# Design review: a nanobody against a YgiT-type zinc finger protein

The starting design was a 122-residue nanobody (VHH) modelled against a YgiT-type zinc finger domain-containing protein from Cyanophyceae.

Target sequence: MKNQKCPTCQGELETKQIEKMLKGGNNTAVIHVEAEVCSKCGEKLYKPDVVSQFTQIRAKLRNQQTEDFQVIGQSFRISV

Starting design: QVQLQESGGGLVQPGGSLRLSCSASGSTSSIVILGWYRQALGKQRELVANIKSSGYTYYIDSVKGRFTISRDNAKNMVYLQMNSLKPEDTAVYFCNAVSRLGPGSSDYAQYWGQGTQVTVSS

Computed backbone of the complex, before any changes:
């Protein structure tokens, strides 16, 4: 179902679940969220409640409040 | 967050004019596009016109020459002047704002007003 055209380039928007990577402090989280994605220019449009989720998650990451998050791996700093 | 408030809708005869206004408040400095959409009964919401922060305007074909979008950046207002109104322009008109979520980002937030009814009837 096509809802509206991309406000930037007038391309078709498709509603998709996408993977979003969010960073805060030394932590990274991955979440799947709904976005409208332009098939022509690739811009992603989010509803305000999704943007609020990003803000809350980034704050939790910065404050190390990750006890409810499932660990999926590790990240490393490499010295050269 | 951005909050949008529309005004200026009403009942008008064919050939008449209306001017819609939309006030934006909140985190308005990140807004890159302001626009108007409409939704007629039983139809999908469609773009009518938008205006980018650069000043570039876009209109759908059915309203070109009849509708004019403009903005007042000092007041955070966007307007839609609607002239030569036709019954097919009857719809709820929604103000829309698109904000960039970060410098250089391809991620945007989209905000909507509550809508204002425009009815064009004899």
């Amino acid at each position: 179902m096509k809802n509206q055209k991309c406000p930037t380039c007038q391309g078709e928007l498709e509603t998709k679940q996408i993977e979003k990577m969010l960073k805060g402090g030394n932590n990274t989280a991955v979440i799947h969220v709904e976005a409208e994605v332009c098939s022509k220019c690739g811009e992603k449009l989010y509803k305000p409640d999704v943007v609020s989720q990003f803000t809350q998650i980034r704050a939790k990451l910065r404050n190390q409040q990750t006890e409810d998050f499932q660990v999926i791996g590790q990240s490393f700093r490499i010295s050269v | 967050q951005v909050q949008l408030q529309e005004s200026g809708g009403g009942l008008v005869q064919p050939g008449g004019s209306l001017r819609l206004s939309c006030s934006a408040s909140g985190s308005t400095s990140s807004i890159v596009i302001l626009g108007w959409y409409r939704q007629a009964l039983g139809k999908q919401r469609e773009l009518v016109a938008n205006i980018k922060s650069s000043g570039y305007t876009y209109y759908i074909d059915s309203v070109k020459g009849r509708f004019t979008i403009s903005r007042d950046n000092a007041k955070n207002m966007v307007y839609l002047q609607m002239n030569s109104l036709k019954p097919e322009d009857t719809a709820v008109y929604f103000c829309n704002a698109v904000s960039r979520l970060g410098p250089g980002s391809s991620d945007y937030a989209q905000y909507w007003g509550q809508g204002t009814q425009v009815t064009v009837s004899s």

All structures here were predicted, and each outcome was computed from the modelled interface, not measured. Numbering runs sequentially along each chain and follows no antibody scheme.

The binder's CDR3 lay along a target strand, with Ser106, Tyr108 and Gln110 making backbone hydrogen bonds to target Lys44 and Tyr46. Binder Asp107 formed a salt bridge with target Lys20, while binder Leu101 and Tyr111 covered the target's Tyr46, Pro48 and Val51. The binder's Ile33, Asn50, Lys52, Tyr58 and Val98 met a target loop carrying Pro7, Thr8 and Gln10, and its framework reached the target's N-terminal stretch.

Each trial made its swaps in the parent, meaning the best binder design up to that point.

## The Pro7 loop and the flanks of CDR3

Trial 1 made the swap Tyr58Glu, and computed binding went down. In CDR2, the tyrosine had rested against target Gln10, whereas the glutamate hydrogen-bonded to it. Binder Asn50 also lost its bond to the backbone of target Pro7, and binder Trp112 left target Gln4. An exposed hydrogen bond competes with water and may have been a poor exchange for the ring.

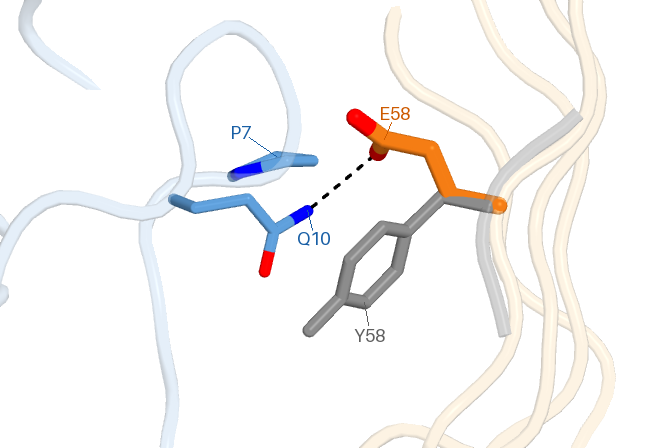
Tyr58Glu, with the old side chain in gray, the new one in orange and target Pro7 and Gln10 in blue. Only one of the repeated predictions is pictured each time, with dashes for its possible hydrogen bonds; only those that persist from model to model count as bonds in the text.

Trial 2 combined Tyr58Ser with Ala109Arg and underperformed badly in silico. The variant could not be placed reliably on the target. Since CDR3's Ala109 had only grazed target Tyr46 and Val51, arginine may have brought unsuitable bulk or charge there, but losing Tyr58 could also have been responsible.

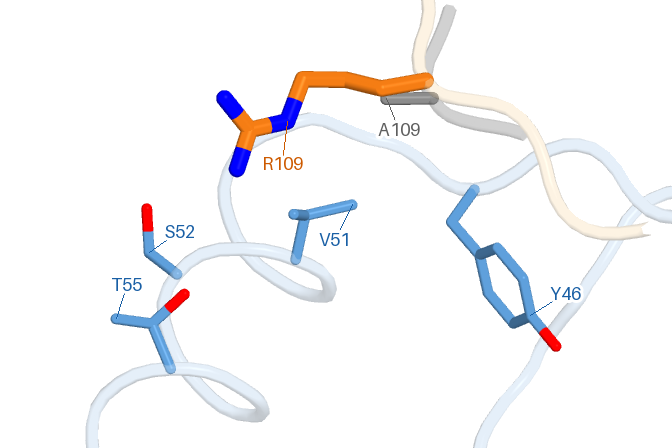
Ala109Arg, with target Tyr46, Val51, Ser52 and Thr55.

In trial 3, Ile33Met and Asn50Asp left computed binding about level, and the parent was kept. In CDR1, methionine retained target Pro7 but not Thr8, and Asp50 gave up the bond to the Pro7 backbone. Binder Tyr58 and Trp112 lost their packing too, perhaps offset by new contacts from framework Arg45, Glu46 and Leu47 to target Lys2. The contacts lost in trial 1 were therefore not indispensable.

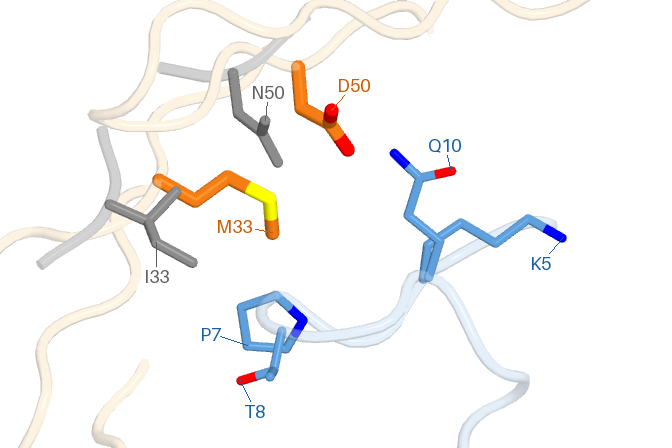
Ile33Met and Asn50Asp, with target Lys5, Pro7, Thr8 and Gln10.

Trial 4 paired Gln110Leu with Tyr111Phe, and computed binding fell sharply. These CDR3 positions had supplied a backbone bond to target Tyr46 and packing against target Pro48. Both new residues could in principle do the same, yet no dependable complex emerged, so the contacts left the result unexplained.

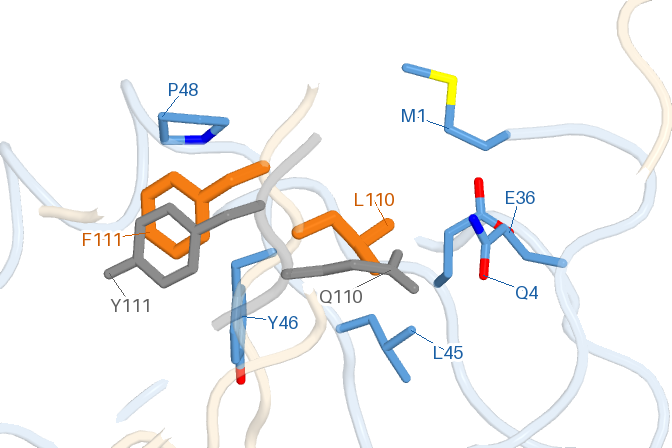
Gln110Leu and Tyr111Phe, with target residues including Gln4, Leu45, Tyr46 and Pro48.

With Lys52Val and Asp107Trp, trial 5 greatly underperformed the parent in silico, and its binding mode was uncertain. Lys52 had bonded to the backbone of target Thr8, while Asp107 had paired with target Lys20 and hydrogen-bonded to target Tyr46. Removing that charge pair was a plausible cause, though the swaps were not separated.

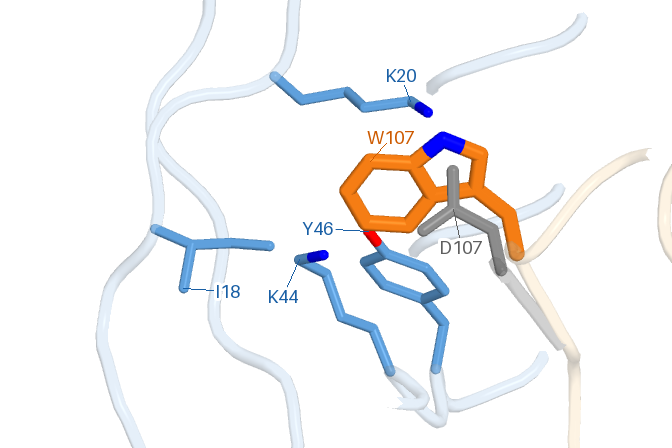
Asp107Trp overlaid on the parent's pose, with target Ile18, Lys20, Lys44 and Tyr46.

Trial 6 introduced Ile33Phe and Ala109Ser, which lowered computed binding. Phenylalanine touched target Pro7 and Thr8 as isoleucine had, and serine stayed as marginal as alanine. Binder Gln110 gained contact with target Leu45, but binder Asn50 lost its bond to target Pro7, possibly because the larger ring shifted the loop.

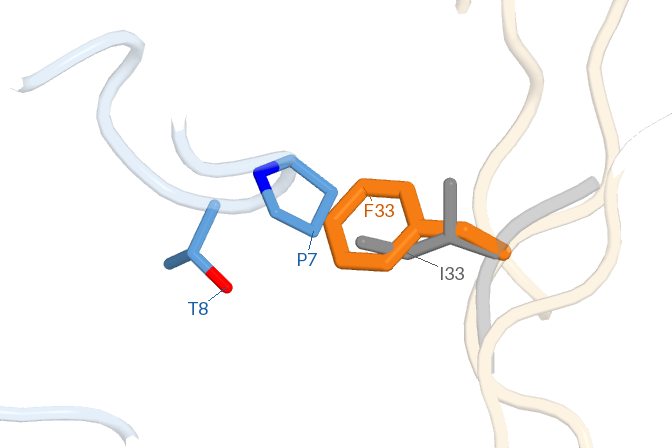
Ile33Phe beside target Pro7 and Thr8.

## CDR3 along the Glu43 to Tyr46 strand

Trial 7, Tyr108Lys with Tyr111Ile, roughly matched the parent in silico and was not carried forward. Lysine kept the tyrosine's backbone bonds and its packing against target Glu43 and Leu45, and turned the hydrogen bond to Glu43 into a salt bridge. Ile111 only skimmed target Pro48, while binder Tyr37 and Gln110 gained contacts with target Lys5 and Leu45, respectively. Neither aromatic ring appeared essential in this combination.

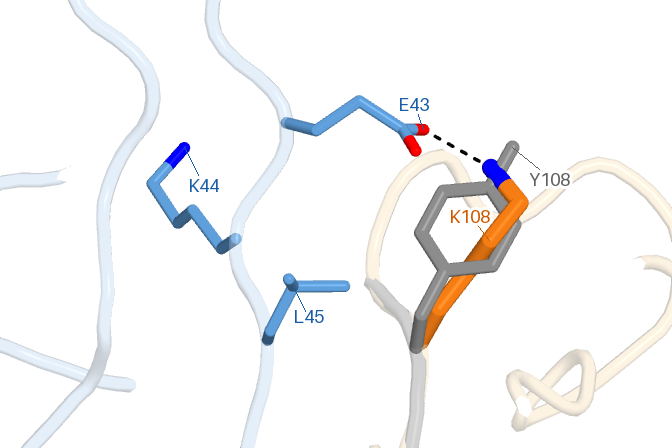
Tyr108Lys, with target Glu43, Lys44 and Leu45.

Ile33Gly and Tyr108Trp, in trial 8, sent computed binding far down. Tryptophan preserved the strand pairing and reached target Pro7. Glycine, however, made no lasting contact, binder Asn50 and Val98 both lost their hold on target Pro7, and binder Tyr58 left target Gln10. The losses clustered at the loop, suggesting that position 33 needed a side chain to support it.

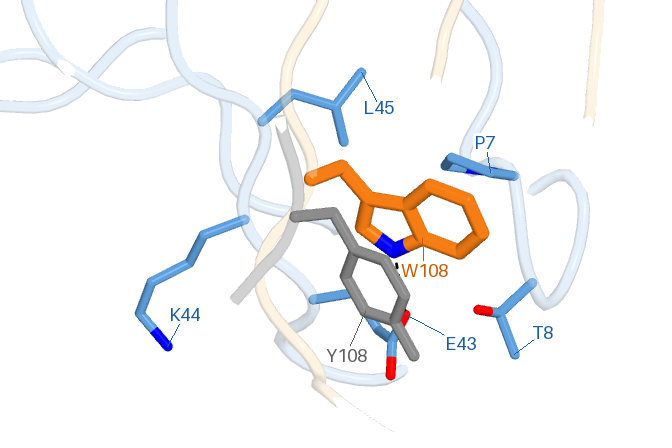
Tyr108Trp, with target Pro7, Thr8, Glu43, Lys44 and Leu45.

Trial 9 tested Asp107Met with Tyr108Gln and underperformed in silico. Methionine lay against target Lys20, Tyr46 and Phe54 but offered neither the salt bridge nor the hydrogen bond. Gln108 kept only its backbone bond to target Tyr46, and binder Ser106 detached from target Lys44. The added nonpolar contact apparently did not make up for a frayed strand pairing and a lost charge.

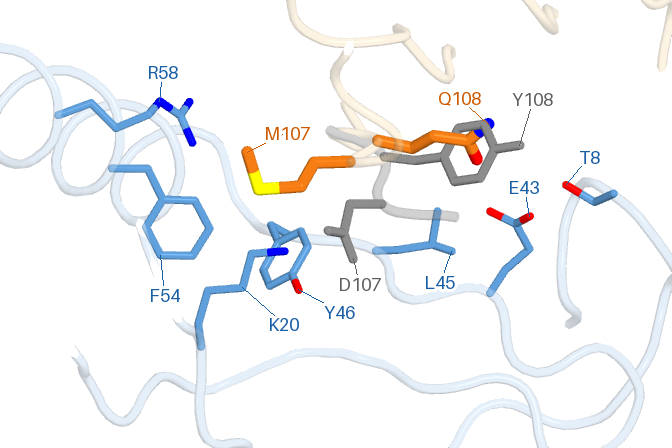
Asp107Met and Tyr108Gln, with target residues including Lys20, Glu43, Leu45, Tyr46 and Phe54.

Trial 10 joined Tyr108Trp to Ala109Glu, and computed binding went up. Tryptophan kept the tyrosine's interactions with the strand and added packing against target Thr8. Glutamate reached target Pro48 and Val51, presumably through its methylene groups, where alanine had made little contact. Binder Gln110 also settled against target Leu45. Either swap could have driven the gain, and both entered the parent. The result also pointed to glycine as the likelier problem in trial 8.

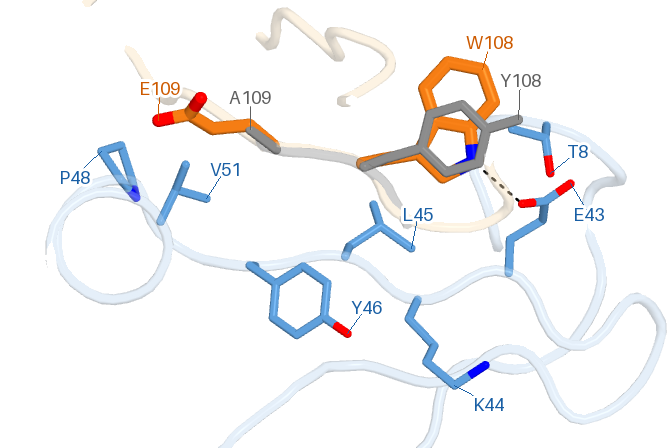
Tyr108Trp and Ala109Glu, with target residues including Thr8, Glu43, Leu45, Pro48 and Val51.

## CDR2 and the middle of CDR3

In trial 11, Lys52His and Tyr58Gln underperformed the new parent in silico by a wide margin. Histidine lost the lysine's bond to the backbone of target Thr8 and only brushed target Pro7. Gln58 traded packing for a hydrogen bond to target Gln10, as glutamate had. Binder Ile33 and Trp108 also left target Thr8 and binder Asn50 lost its bond to target Pro7, suggesting a poorer fit to the loop despite some new packing.

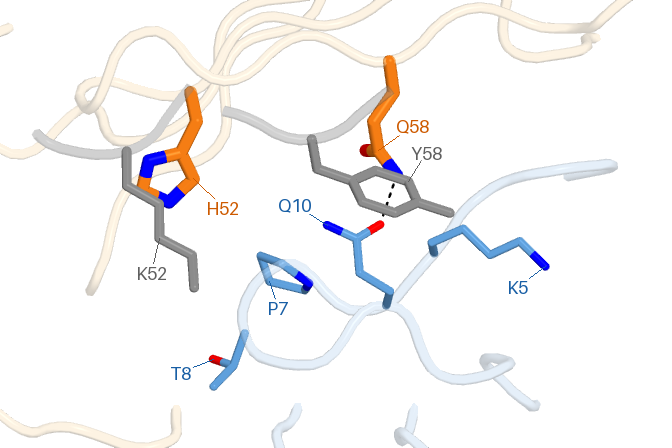
Lys52His and Tyr58Gln, with target Lys5, Pro7, Thr8 and Gln10.

Trial 12 made the single swap Ser105His, and computed binding dropped steeply, with no trustworthy placement of the binder. This CDR3 serine had scarcely met target Glu43, so direct contacts did not explain the drop. A small residue may have been needed for the shape of CDR3 itself.

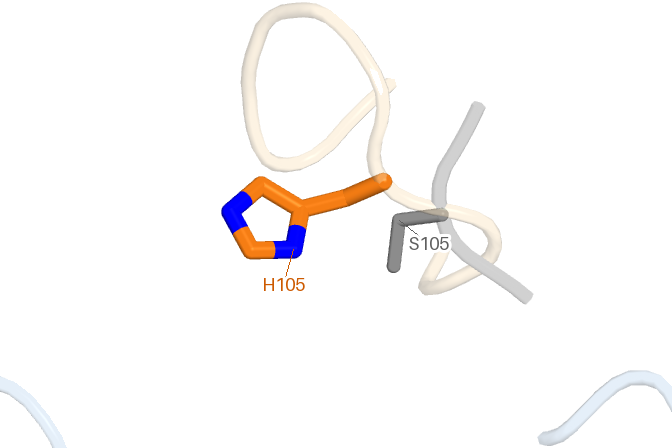
Ser105His overlaid on the parent's pose.

Trial 13 carried Tyr58Thr and Asp107Phe and heavily underperformed in silico. The model was too uncertain to show new contacts. The swaps removed both the ring beside target Gln10 and the charge facing target Lys20, and either loss could have mattered.

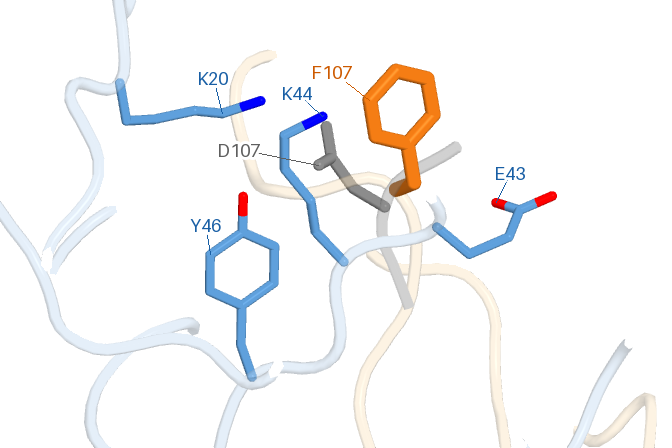
Asp107Phe overlaid on the parent's pose, with target Lys20, Glu43, Lys44 and Tyr46.

After Tyr58Arg and Glu109Asp in trial 14, computed binding was far lower, and the complex was again unresolved. Aspartate keeps glutamate's charge but is a methylene shorter, so it may have fallen short of target Pro48 and Val51. The accompanying loss of Tyr58 prevented a firm conclusion.

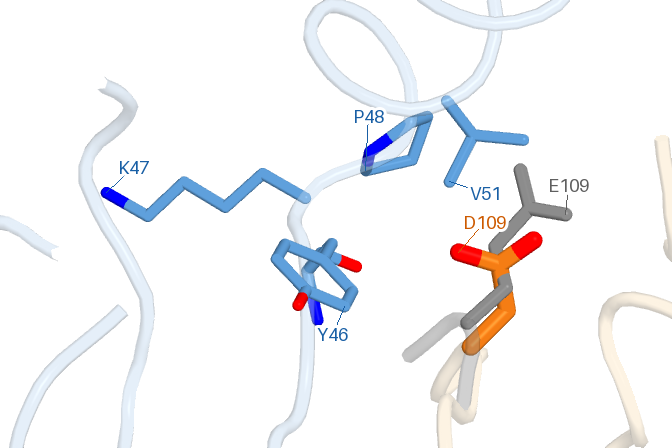
Glu109Asp, with target Tyr46, Lys47, Pro48 and Val51.

## The target's N-terminal stretch and Pro48

Trial 15 changed only Gln110Val and outperformed the parent in silico. Valine kept the backbone bond to target Tyr46 and the packing against Leu45, and added target Gln4. Framework Tyr37 and Arg45 gained hydrogen bonds to target Gln4 and Asn3, although Arg45 also approached the like charge of target Lys2. Binder Ile33, Asn50 and Lys52 lost contacts at the Pro7 loop. Valine's β-branched shape favors strands, which might explain why it fared better than leucine, though that swap had not been tried alone. Val110 was carried forward.

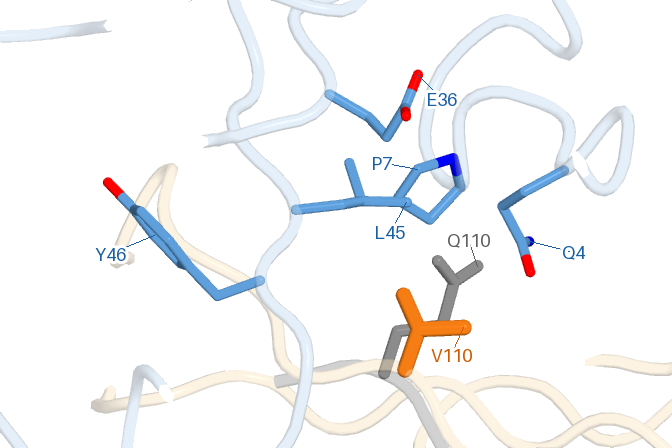
Gln110Val, with target Gln4, Pro7, Glu36, Leu45 and Tyr46.

Trial 16 combined Ile33Val with Tyr111Ile, and computed binding rose, so both joined the parent. Valine still rested on target Pro7, while isoleucine made less contact with target Pro48 than tyrosine had. Binder Arg45 was no longer close to target Lys2, and binder Trp112 also lost contact with that lysine. Relief of charge repulsion may have helped, but contacts at the swapped positions did not explain the gain.

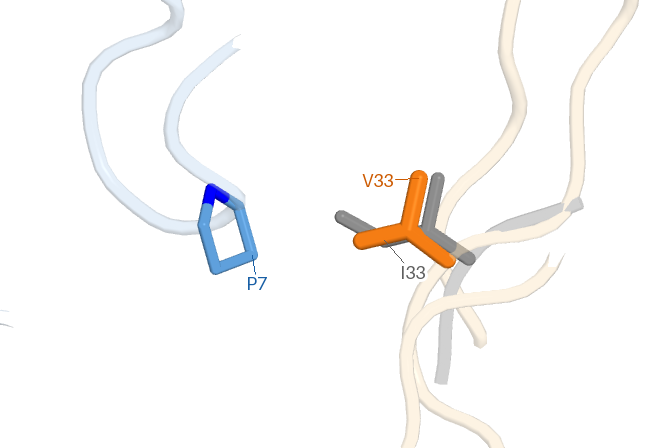
Ile33Val beside target Pro7.

## CDR3 opposite Lys20 and Lys44

Trial 17 brought in Leu101Pro and Asp107Thr, and computed binding went down sharply, leaving no credible pose. Leucine had covered target Tyr46 and Val51. Proline is shorter and constrains the backbone, and threonine cannot form a salt bridge with target Lys20, so both were plausible liabilities.

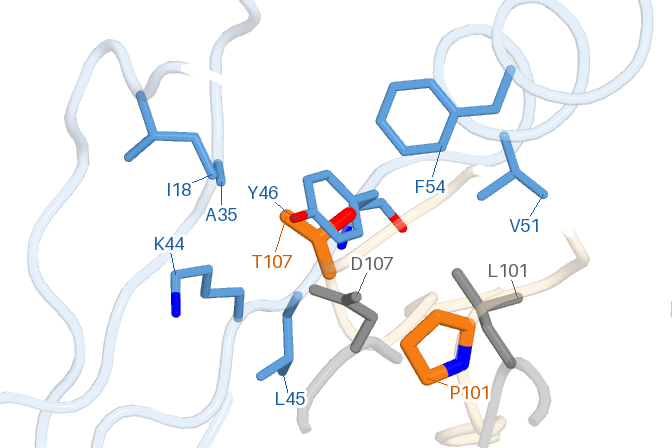
Leu101Pro and Asp107Thr overlaid on the parent's pose, with target residues including Lys44, Tyr46, Val51 and Phe54.

Trial 18 tested Asp107Phe alone, and it severely underperformed in silico. The binder again had no reliable position, this time with no second swap to share the blame. Together with the tryptophan, methionine and threonine variants, this suggested that the site between target Lys20 and Tyr46 depended on the carboxylate.

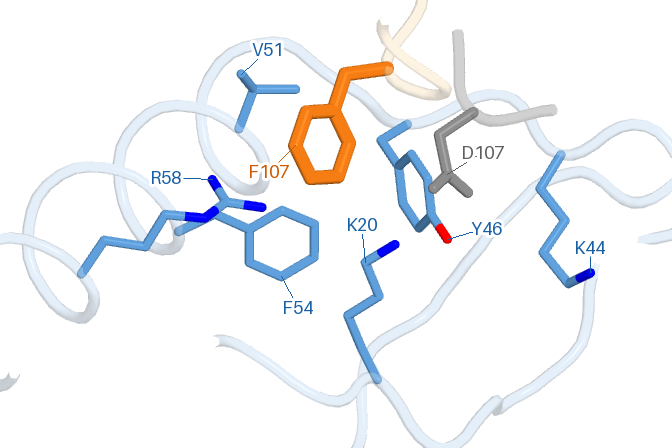
Asp107Phe, with target residues including Lys20, Lys44, Tyr46 and Phe54.

In trial 19, Ser106Thr and Ile111Pro brought computed binding down. Threonine kept the backbone bond to target Lys44 and added packing against Glu43, while proline, like isoleucine, hardly met target Pro48. Binder Gln1 and Arg45 found new contacts, but binder Val33 left target Pro7 and binder Tyr37 lost contacts with target Gln4 and Lys5. Proline may have altered how the nanobody sat, though its effect was not isolated.

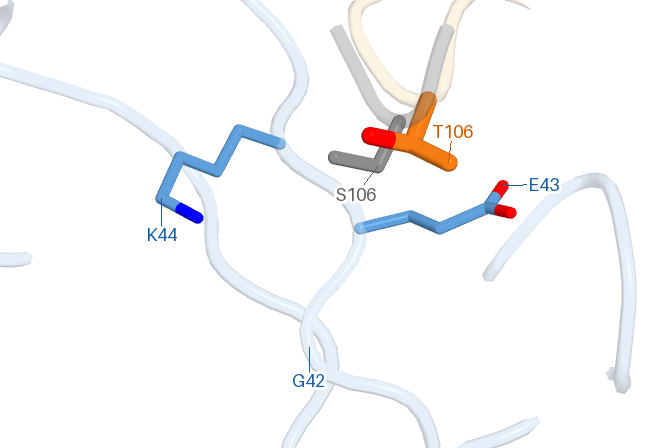
Ser106Thr, with target Gly42, Glu43 and Lys44.

## The interface as a whole

The best design was the one from trial 16, which carried Ile33Val, Tyr108Trp, Ala109Glu, Gln110Val and Tyr111Ile. It far outperformed the starting design in silico, and its interface was predicted with confidence.

Final design: QVQLQESGGGLVQPGGSLRLSCSASGSTSSIVVLGWYRQALGKQRELVANIKSSGYTYYIDSVKGRFTISRDNAKNMVYLQMNSLKPEDTAVYFCNAVSRLGPGSSDWEVIWGQGTQVTVSS

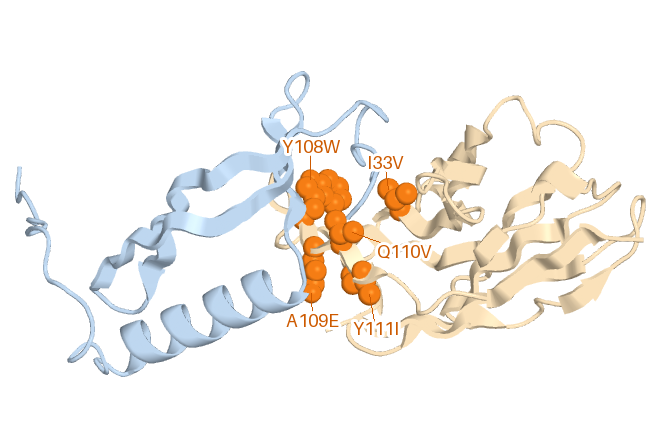
The final complex, with the target in pale blue, the binder in pale orange and side chains that differ from the start as orange spheres.

The predictions favored a CDR3 whose positions 106, 108 and 110 paired backbone to backbone with target Lys44 and Tyr46. The clearest side-chain preferences were aspartate at 107, facing target Lys20 and Tyr46, and valine at 110, against target Gln4 and Leu45. Binder Trp108 and Glu109 were favored as a pair, the first spanning target Pro7, Glu43 and Leu45 and the second reaching target Pro48 and Val51. Binder Leu101 supplied nonpolar cover nearby, and position 111 did not need a ring.

Away from the strand, the models favored a modest aliphatic residue at binder position 33 that shared target Pro7 with binder Val98, with framework Tyr37 holding target Gln4 and Lys5. They also favored keeping binder Lys52 and Tyr58, although Tyr58 had no steady contact in the final complex and its role remained unclear.

The predictions argued most directly against Asp107Phe, Ser105His and Tyr58Glu, and every other variant that replaced Asp107 or Tyr58 also underperformed in silico. Glycine or phenylalanine at 33 and proline at 101 or 111 were disfavored as well, on the weaker evidence of paired swaps.